# Fitting a minibinder to a winged helix protein

A surface of alanines, leucines and other nonpolar residues, interspersed with histidine and glutamine, poses a problem of fit: a binder must cover the hydrocarbon without leaving polar groups buried and unpaired. Here that surface belongs to a winged helix DNA-binding domain-containing protein from Burkholderiales. Structures and outcomes are all computed rather than measured, with each effect drawn from a comparison of predicted interfaces.

Target sequence: MNTTLPQFDPLLHQPLRTQIAAYLAARGEATFSELKQALKATDGNLDSHMTKFTDVGYVKARKQEAATGRAQTVFSLTPAGRKALAAYIAQLHTLMTLSEAAPALPTASQRVRPA

Starting binder, 76 residues: QSFAARLESSSNSALLAAFGAALIAAYGTGSVEAGVEEFEREAAKRERRESREERRRRRRELRELLRAMLRWFRSQ

Computed backbone of the complex, before any changes:
């Protein structure tokens, strides 16, 4: 009760949005189709999340001509998005280490622990 | 410095990229160890001197972080 819990970034504190940001950090950039396949997301759900990201300035979009000649939108993290993701991961790690009990070592057999 | 502190205090996009790849691999397979392997594959591209003890500490912290995040993602 003595700690002020950090305010999590509301954009990043959502499982799919965290994964989108991680994917873009890992790949540098991705098309809508690549994100949809990699994250097994629906079109509408993904489009909603990408709109939120571009609106706050964490992601940018650009047009690119694919090898087939079709235009594609390519997304990437902005510097602000990279900083926000790094900060969010650090906050999660800090919170989890503060809340961590001394968990039992899992073994092949169950044991009654002295407590 | 802990792994998470290095992520936050650094604008090192290669480290963040390696972590991002690790998380996607861990989520897609359900395996923390797959995530650790992917991180090391991506990090090896940067070639950095690291003592055996530093590497062991980093692997432990990374494993714990990936496990915690997988648990959080599953509970949502």

Initially, the binder's helix 1 rests against target Ala90 and His93. Its helix 2 spans target helices around Ala22 and Ile89, while its helix 4 runs from target His93 and Met96 toward Pro15. Each candidate is made from, and compared with, the best design so far, called the template.

## 1. Positions 20 and 21

Changing glycine 20 to tyrosine and alanine 21 to glycine is disfavored by the calculation. Both original helix 2 residues graze target Ala26, and the candidate has no reliable placement. Crowding by the ring or a loosened helix could be responsible.

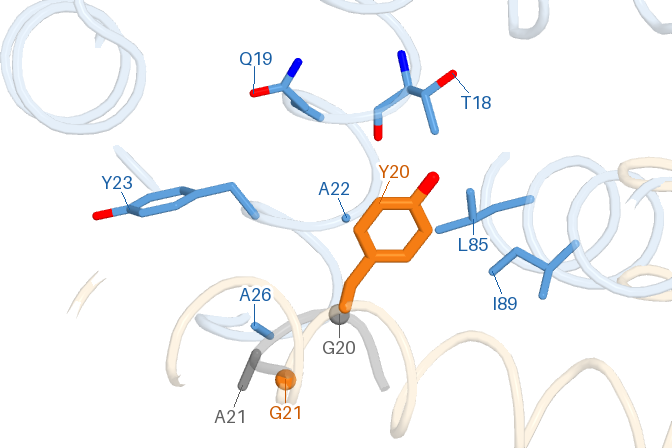
Glycine 20 to tyrosine and alanine 21 to glycine, overlaid on the earlier pose near target Ala22 and Ala26, with old side chains gray, new ones orange and target residues blue. Each close-up shows one of several predicted models, with close polar atoms joined by dashes; the text goes by what most predictions agree on, which may be fewer bonds.

## 2. Position 65

With leucine 65 to glutamine, predicted affinity decreases. This helix 4 leucine lies against target His93, whereas glutamine leaves the binding pose uncertain, suggesting that the spot suits a nonpolar side chain.

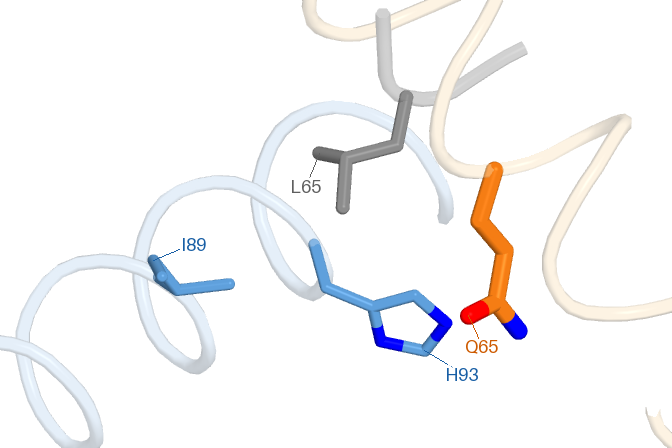
Leucine 65 to glutamine, beside target Ile89 and His93.

## 3. Positions 47 and 73

Glutamate 47 to glycine with phenylalanine 73 to arginine comes out ahead in the prediction, and both enter the template. Loop position 47 has no lasting target contact either way. In helix 4, phenylalanine covers target Pro15 and Thr18, while arginine only brushes Pro15 and Gln19, so contacts do not explain the gain.

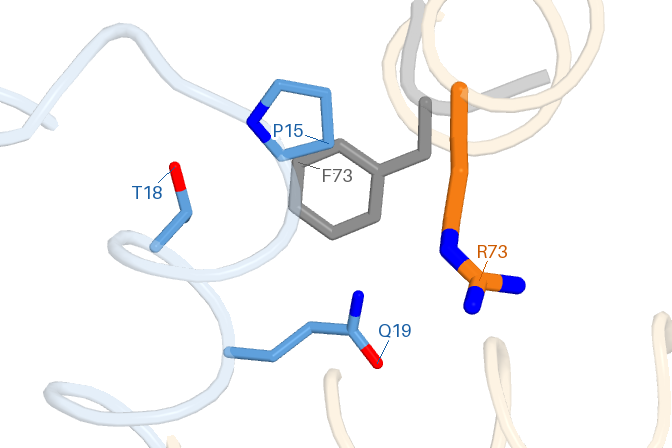
Phenylalanine 73 to arginine, near target Pro15, Thr18 and Gln19.

## 4. Position 3

The calculation disfavors phenylalanine 3 to glutamine. Unlike the ring, glutamine reaches target His93 consistently, but its helix 1 neighbor Ala4 loses target Ala90. The new contact may come at the cost of shifting the helix.

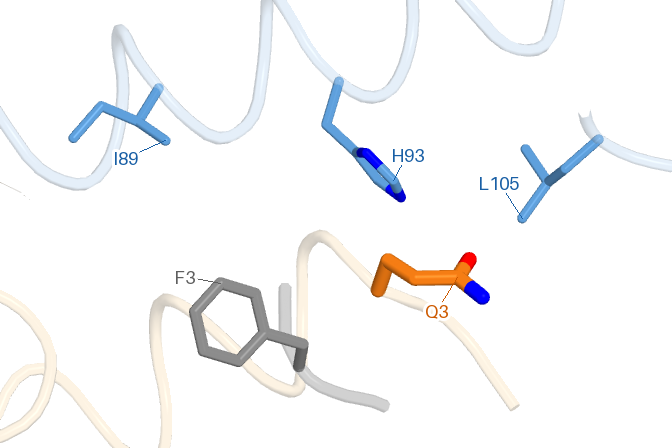
Phenylalanine 3 to glutamine, with target Ile89, His93 and Leu105.

## 5. Position 3

Phenylalanine 3 to threonine comes out behind in the prediction. Neither residue holds a target contact. Since both polar replacements lose, the ring may help support the binder's own fold.

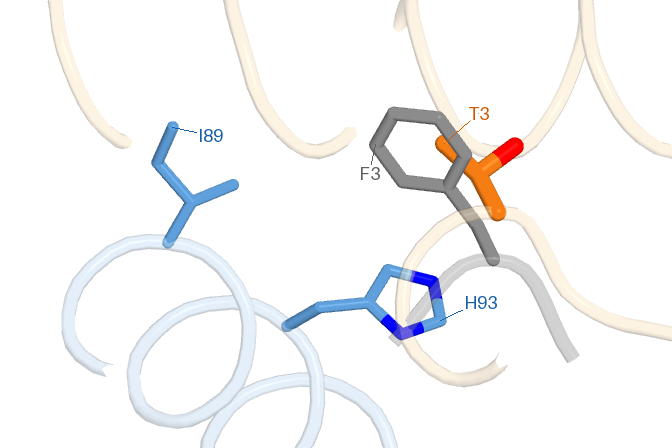
Phenylalanine 3 to threonine, with target Ile89 and His93.

## 6. Positions 61 and 68

For glutamate 61 to aspartate with alanine 68 to proline, predicted affinity decreases sharply. The original residues meet target His93 and Met96, respectively, and the candidate cannot be placed with confidence. Proline plausibly disrupts helix 4 by removing a backbone hydrogen bond, though the shorter aspartate may contribute.

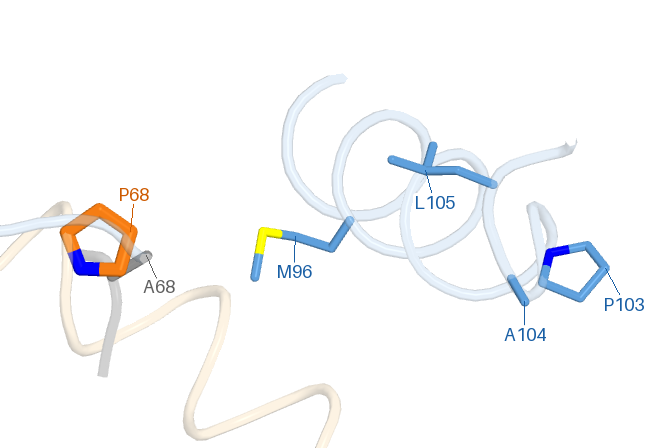
Alanine 68 to proline, near target Met96 and Pro103.

## 7. Positions 23 and 76

Leucine 23 to valine with glutamine 76 to arginine is disfavored by the calculation. In helix 2, valine keeps leucine's contact with target Ala22, but binder Ile24 loses its own. The terminal arginine gives up glutamine's contact with target Pro15. Either loss may outweigh a new contact between binder Glu64 and target Met96.

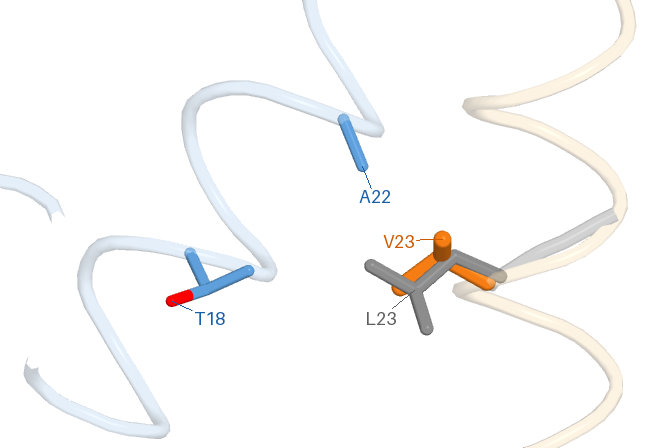
Leucine 23 to valine, beside target Thr18 and Ala22.

## 8. Position 16

Leucine 16 to tyrosine comes out far behind in the prediction. The helix 2 leucine nestles among target Ala25, Arg82, Leu85 and Ala86. Tyrosine yields no dependable pose, probably because its rigid ring overfills this recess.

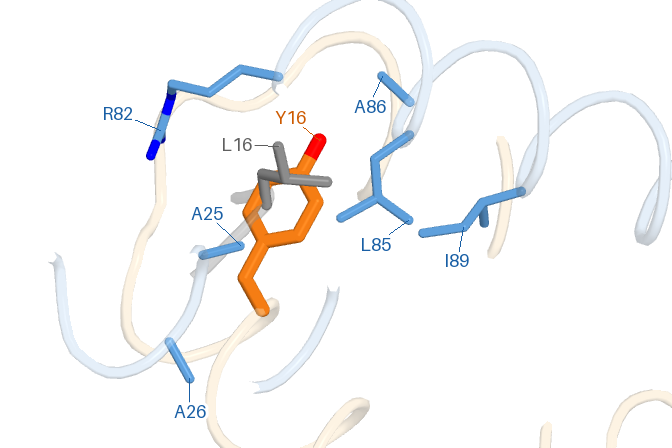
Leucine 16 to tyrosine, among target Ala25, Arg82, Leu85 and Ala86.

## 9. Position 28

Glycine 28 to arginine is favored by the calculation and joins the template. Neither residue engages the target steadily. Replacing flexible glycine may stabilize helix 2, an indirect effect that the contacts cannot confirm.

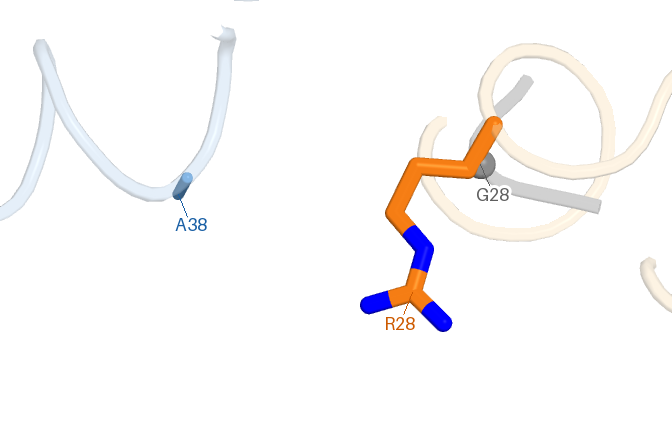
Glycine 28 to arginine, with target Ala38.

## 10. Position 71

Predicted affinity decreases with arginine 71 to tyrosine. This helix 4 position stays off the target, yet binder Glu61 loses target His93, and binder Leu65 trades target Leu92 for Ile89. The helix may be seated less well.

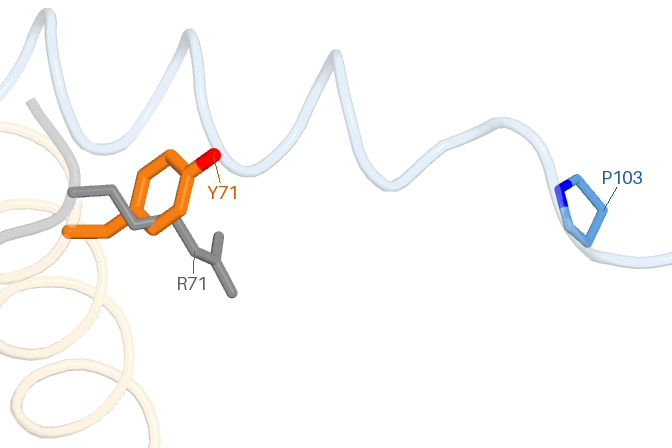
Arginine 71 to tyrosine, with target Pro103.

## 11. Positions 72 and 76

The calculation strongly disfavors tryptophan 72 to threonine with glutamine 76 to valine. From helix 4, tryptophan spreads over target His13, Gln14 and Pro15, all of which threonine misses. Valine preserves the terminal contact with Pro15, so the missing ring is the likelier cause, although the substitutions are not separated.

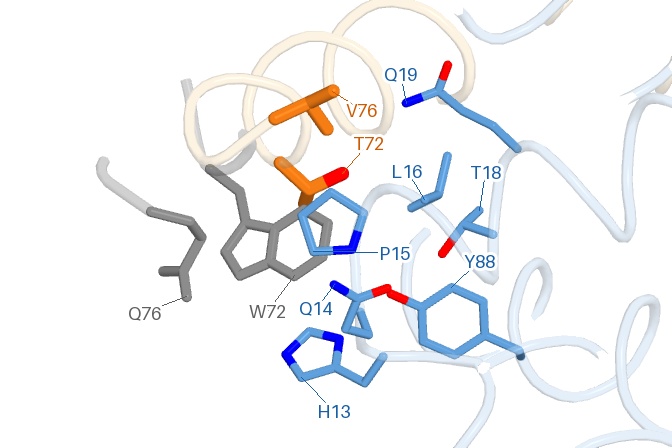
Tryptophan 72 to threonine and glutamine 76 to valine, near target His13, Gln14 and Pro15.

## 12. Positions 72 and 73

Tryptophan 72 to phenylalanine with arginine 73 to phenylalanine falls far behind in the prediction. Binder Phe72 loses the tryptophan's contacts, while Phe73 settles onto target Gln14, Pro15 and Thr18. Binder Glu61 also loses target His93, and Leu65 gains target Ile89. Either substitution could account for the drop.

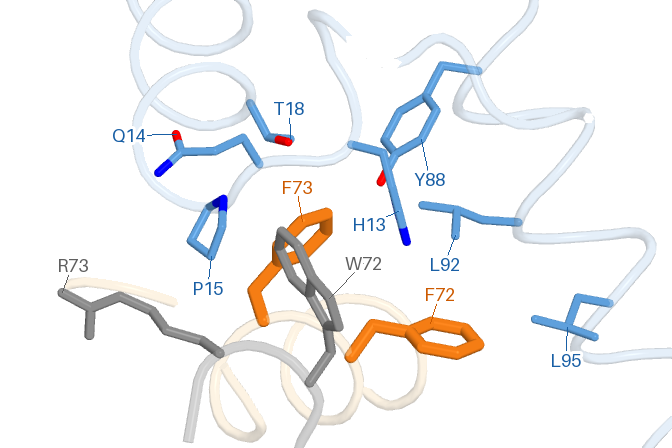
Tryptophan 72 and arginine 73 each changed to phenylalanine, near target His13, Gln14, Pro15 and Thr18.

## 13. Position 12

With asparagine 12 to glutamate, predicted affinity increases, and this candidate becomes the template. The loop position has no stable target contact before or after. Binder Leu65 gains target Ile89, binder Leu16 loses target Ala25, and binder Glu64 approaches the like charge of target Glu100. The Ile89 contact also appears in losing candidates, so the gain remains unexplained.

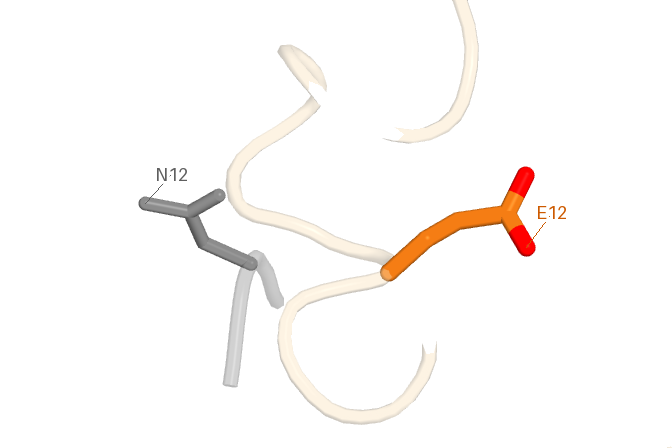
Asparagine 12 to glutamate, with the old binder overlaid on the new pose and no target residue near enough to draw.

## 14. Position 73

Arginine 73 to phenylalanine, made alone, is strongly disfavored by the calculation. The ring restores packing against target Pro15 and Thr18 in place of arginine's glancing contacts, so closer packing does not ensure a better prediction. This supports a role for arginine in candidate 3, perhaps because a flexible, charged side chain suits the interface edge.

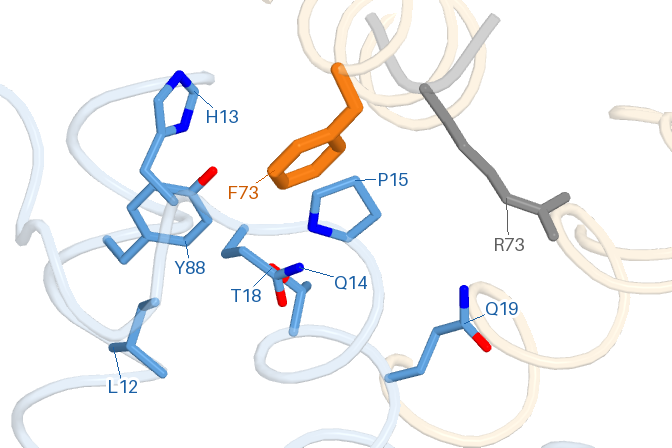
Arginine 73 to phenylalanine, beside target Pro15, Thr18 and Gln19.

## 15. Position 8

Glutamate 8 to isoleucine brings a large decrease in predicted affinity. The helix 1 glutamate lies along target Ala86, Ala87 and Ala90. Isoleucine keeps only Ala90, and binder Leu65 loses target Ile89. Reach and flexibility seem to matter more here than hydrophobicity.

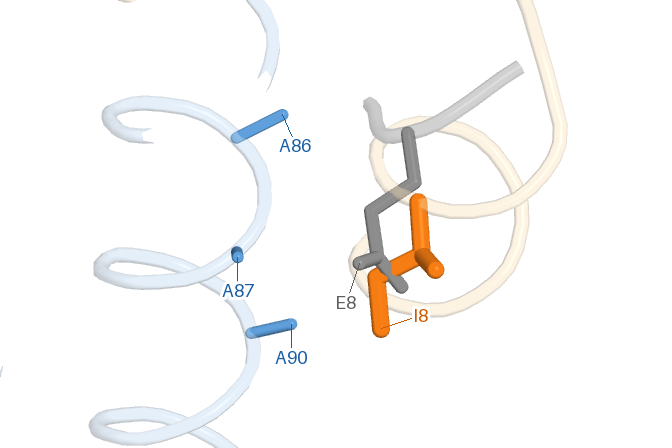
Glutamate 8 to isoleucine, beside target Ala86, Ala87 and Ala90.

## 16. Position 21

Alanine 21 to isoleucine comes out far behind in the prediction. Alanine skims target Ala22 and Ala26, whereas isoleucine presses against Ala26, and binder Leu23 loses target Ala22. The added bulk may wedge helix 2 away, outweighing any relief from binder Glu64 leaving target Glu100.

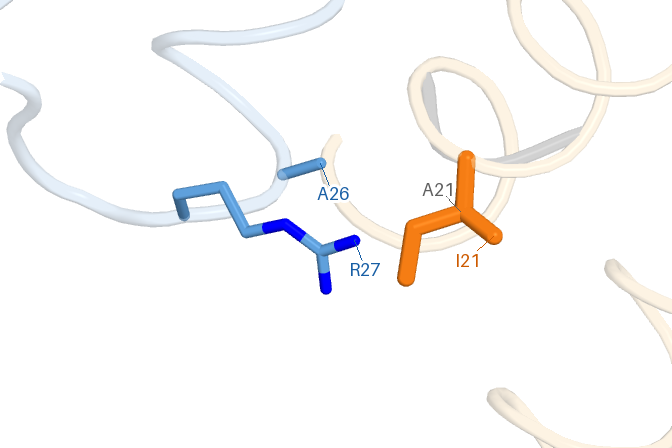
Alanine 21 to isoleucine near target Ala26 and Arg27, with the old binder overlaid on the new pose.

## 17. Position 7

The calculation disfavors leucine 7 to isoleucine. This helix 1 residue keeps target Ile89 and adds Ala86, but binder Glu8 loses target Ala86, and binder Leu65 loses target Ile89 and His93. Branching closer to the backbone may disturb neighboring packing.

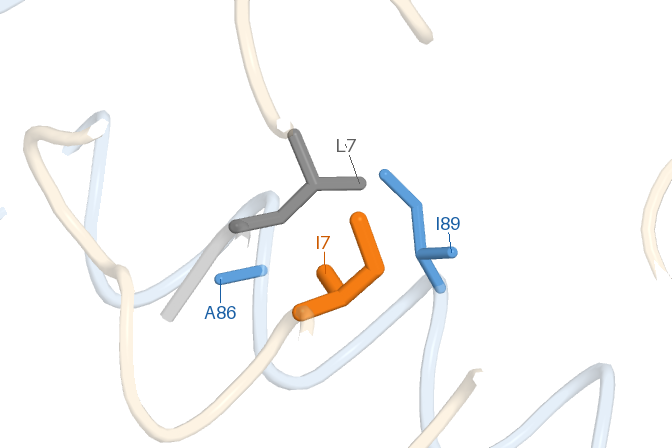
Leucine 7 to isoleucine, beside target Ala86 and Ile89.

## The resulting design

Candidate 13 is the best overall, far ahead of the start in the prediction and with a confidently modelled interface. It carries asparagine 12 to glutamate, glycine 28 to arginine, glutamate 47 to glycine and phenylalanine 73 to arginine.

Final sequence: QSFAARLESSSESALLAAFGAALIAAYRTGSVEAGVEEFEREAAKRGRRESREERRRRRRELRELLRAMLRWRRSQ

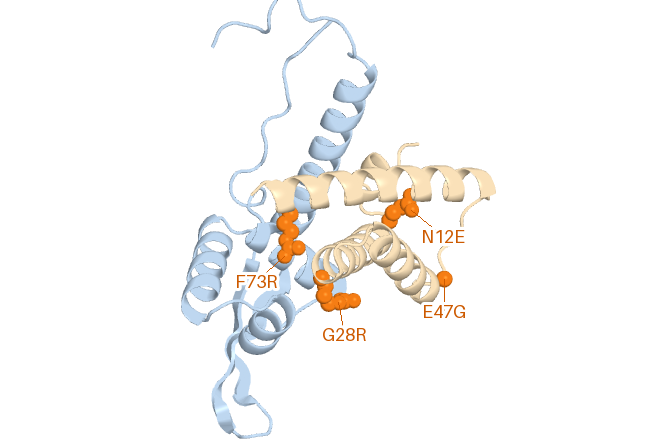
The final complex, with the target pale blue, the binder pale orange and side chains that differ from the start as orange spheres.

## What the predictions favor

The predictions favor a closely fitted nonpolar center. Binder Leu16 sits against target Arg82, Leu85 and Ala86, and binder Leu65 against target Ile89, Leu92, His93 and Met96. Binder Leu7, Phe19 and Met69 also meet target Ile89, while binder Leu23 and Ile24 cover target Ala22. Around this center, glutamate at binder position 8 suits the target's row of alanines. Binder Trp72 appears to suit target His13 through Pro15, though it is only ever replaced alongside another residue.

The computed gains come from positions left with little or no target contact, where the binder does better with Glu12, Arg28 and Arg73. The contribution of its Gly47 is unresolved.

On the binder, the predictions argue against tyrosine at 16, added bulk at 21, isoleucine at 7 or 8, polar replacements at 3 or 65, tyrosine at 71 and phenylalanine at 73. Paired substitutions also cast doubt on tyrosine at 20 and proline at 68. Overall, they favor preserving the shape of the central packing and adjusting the residues around it.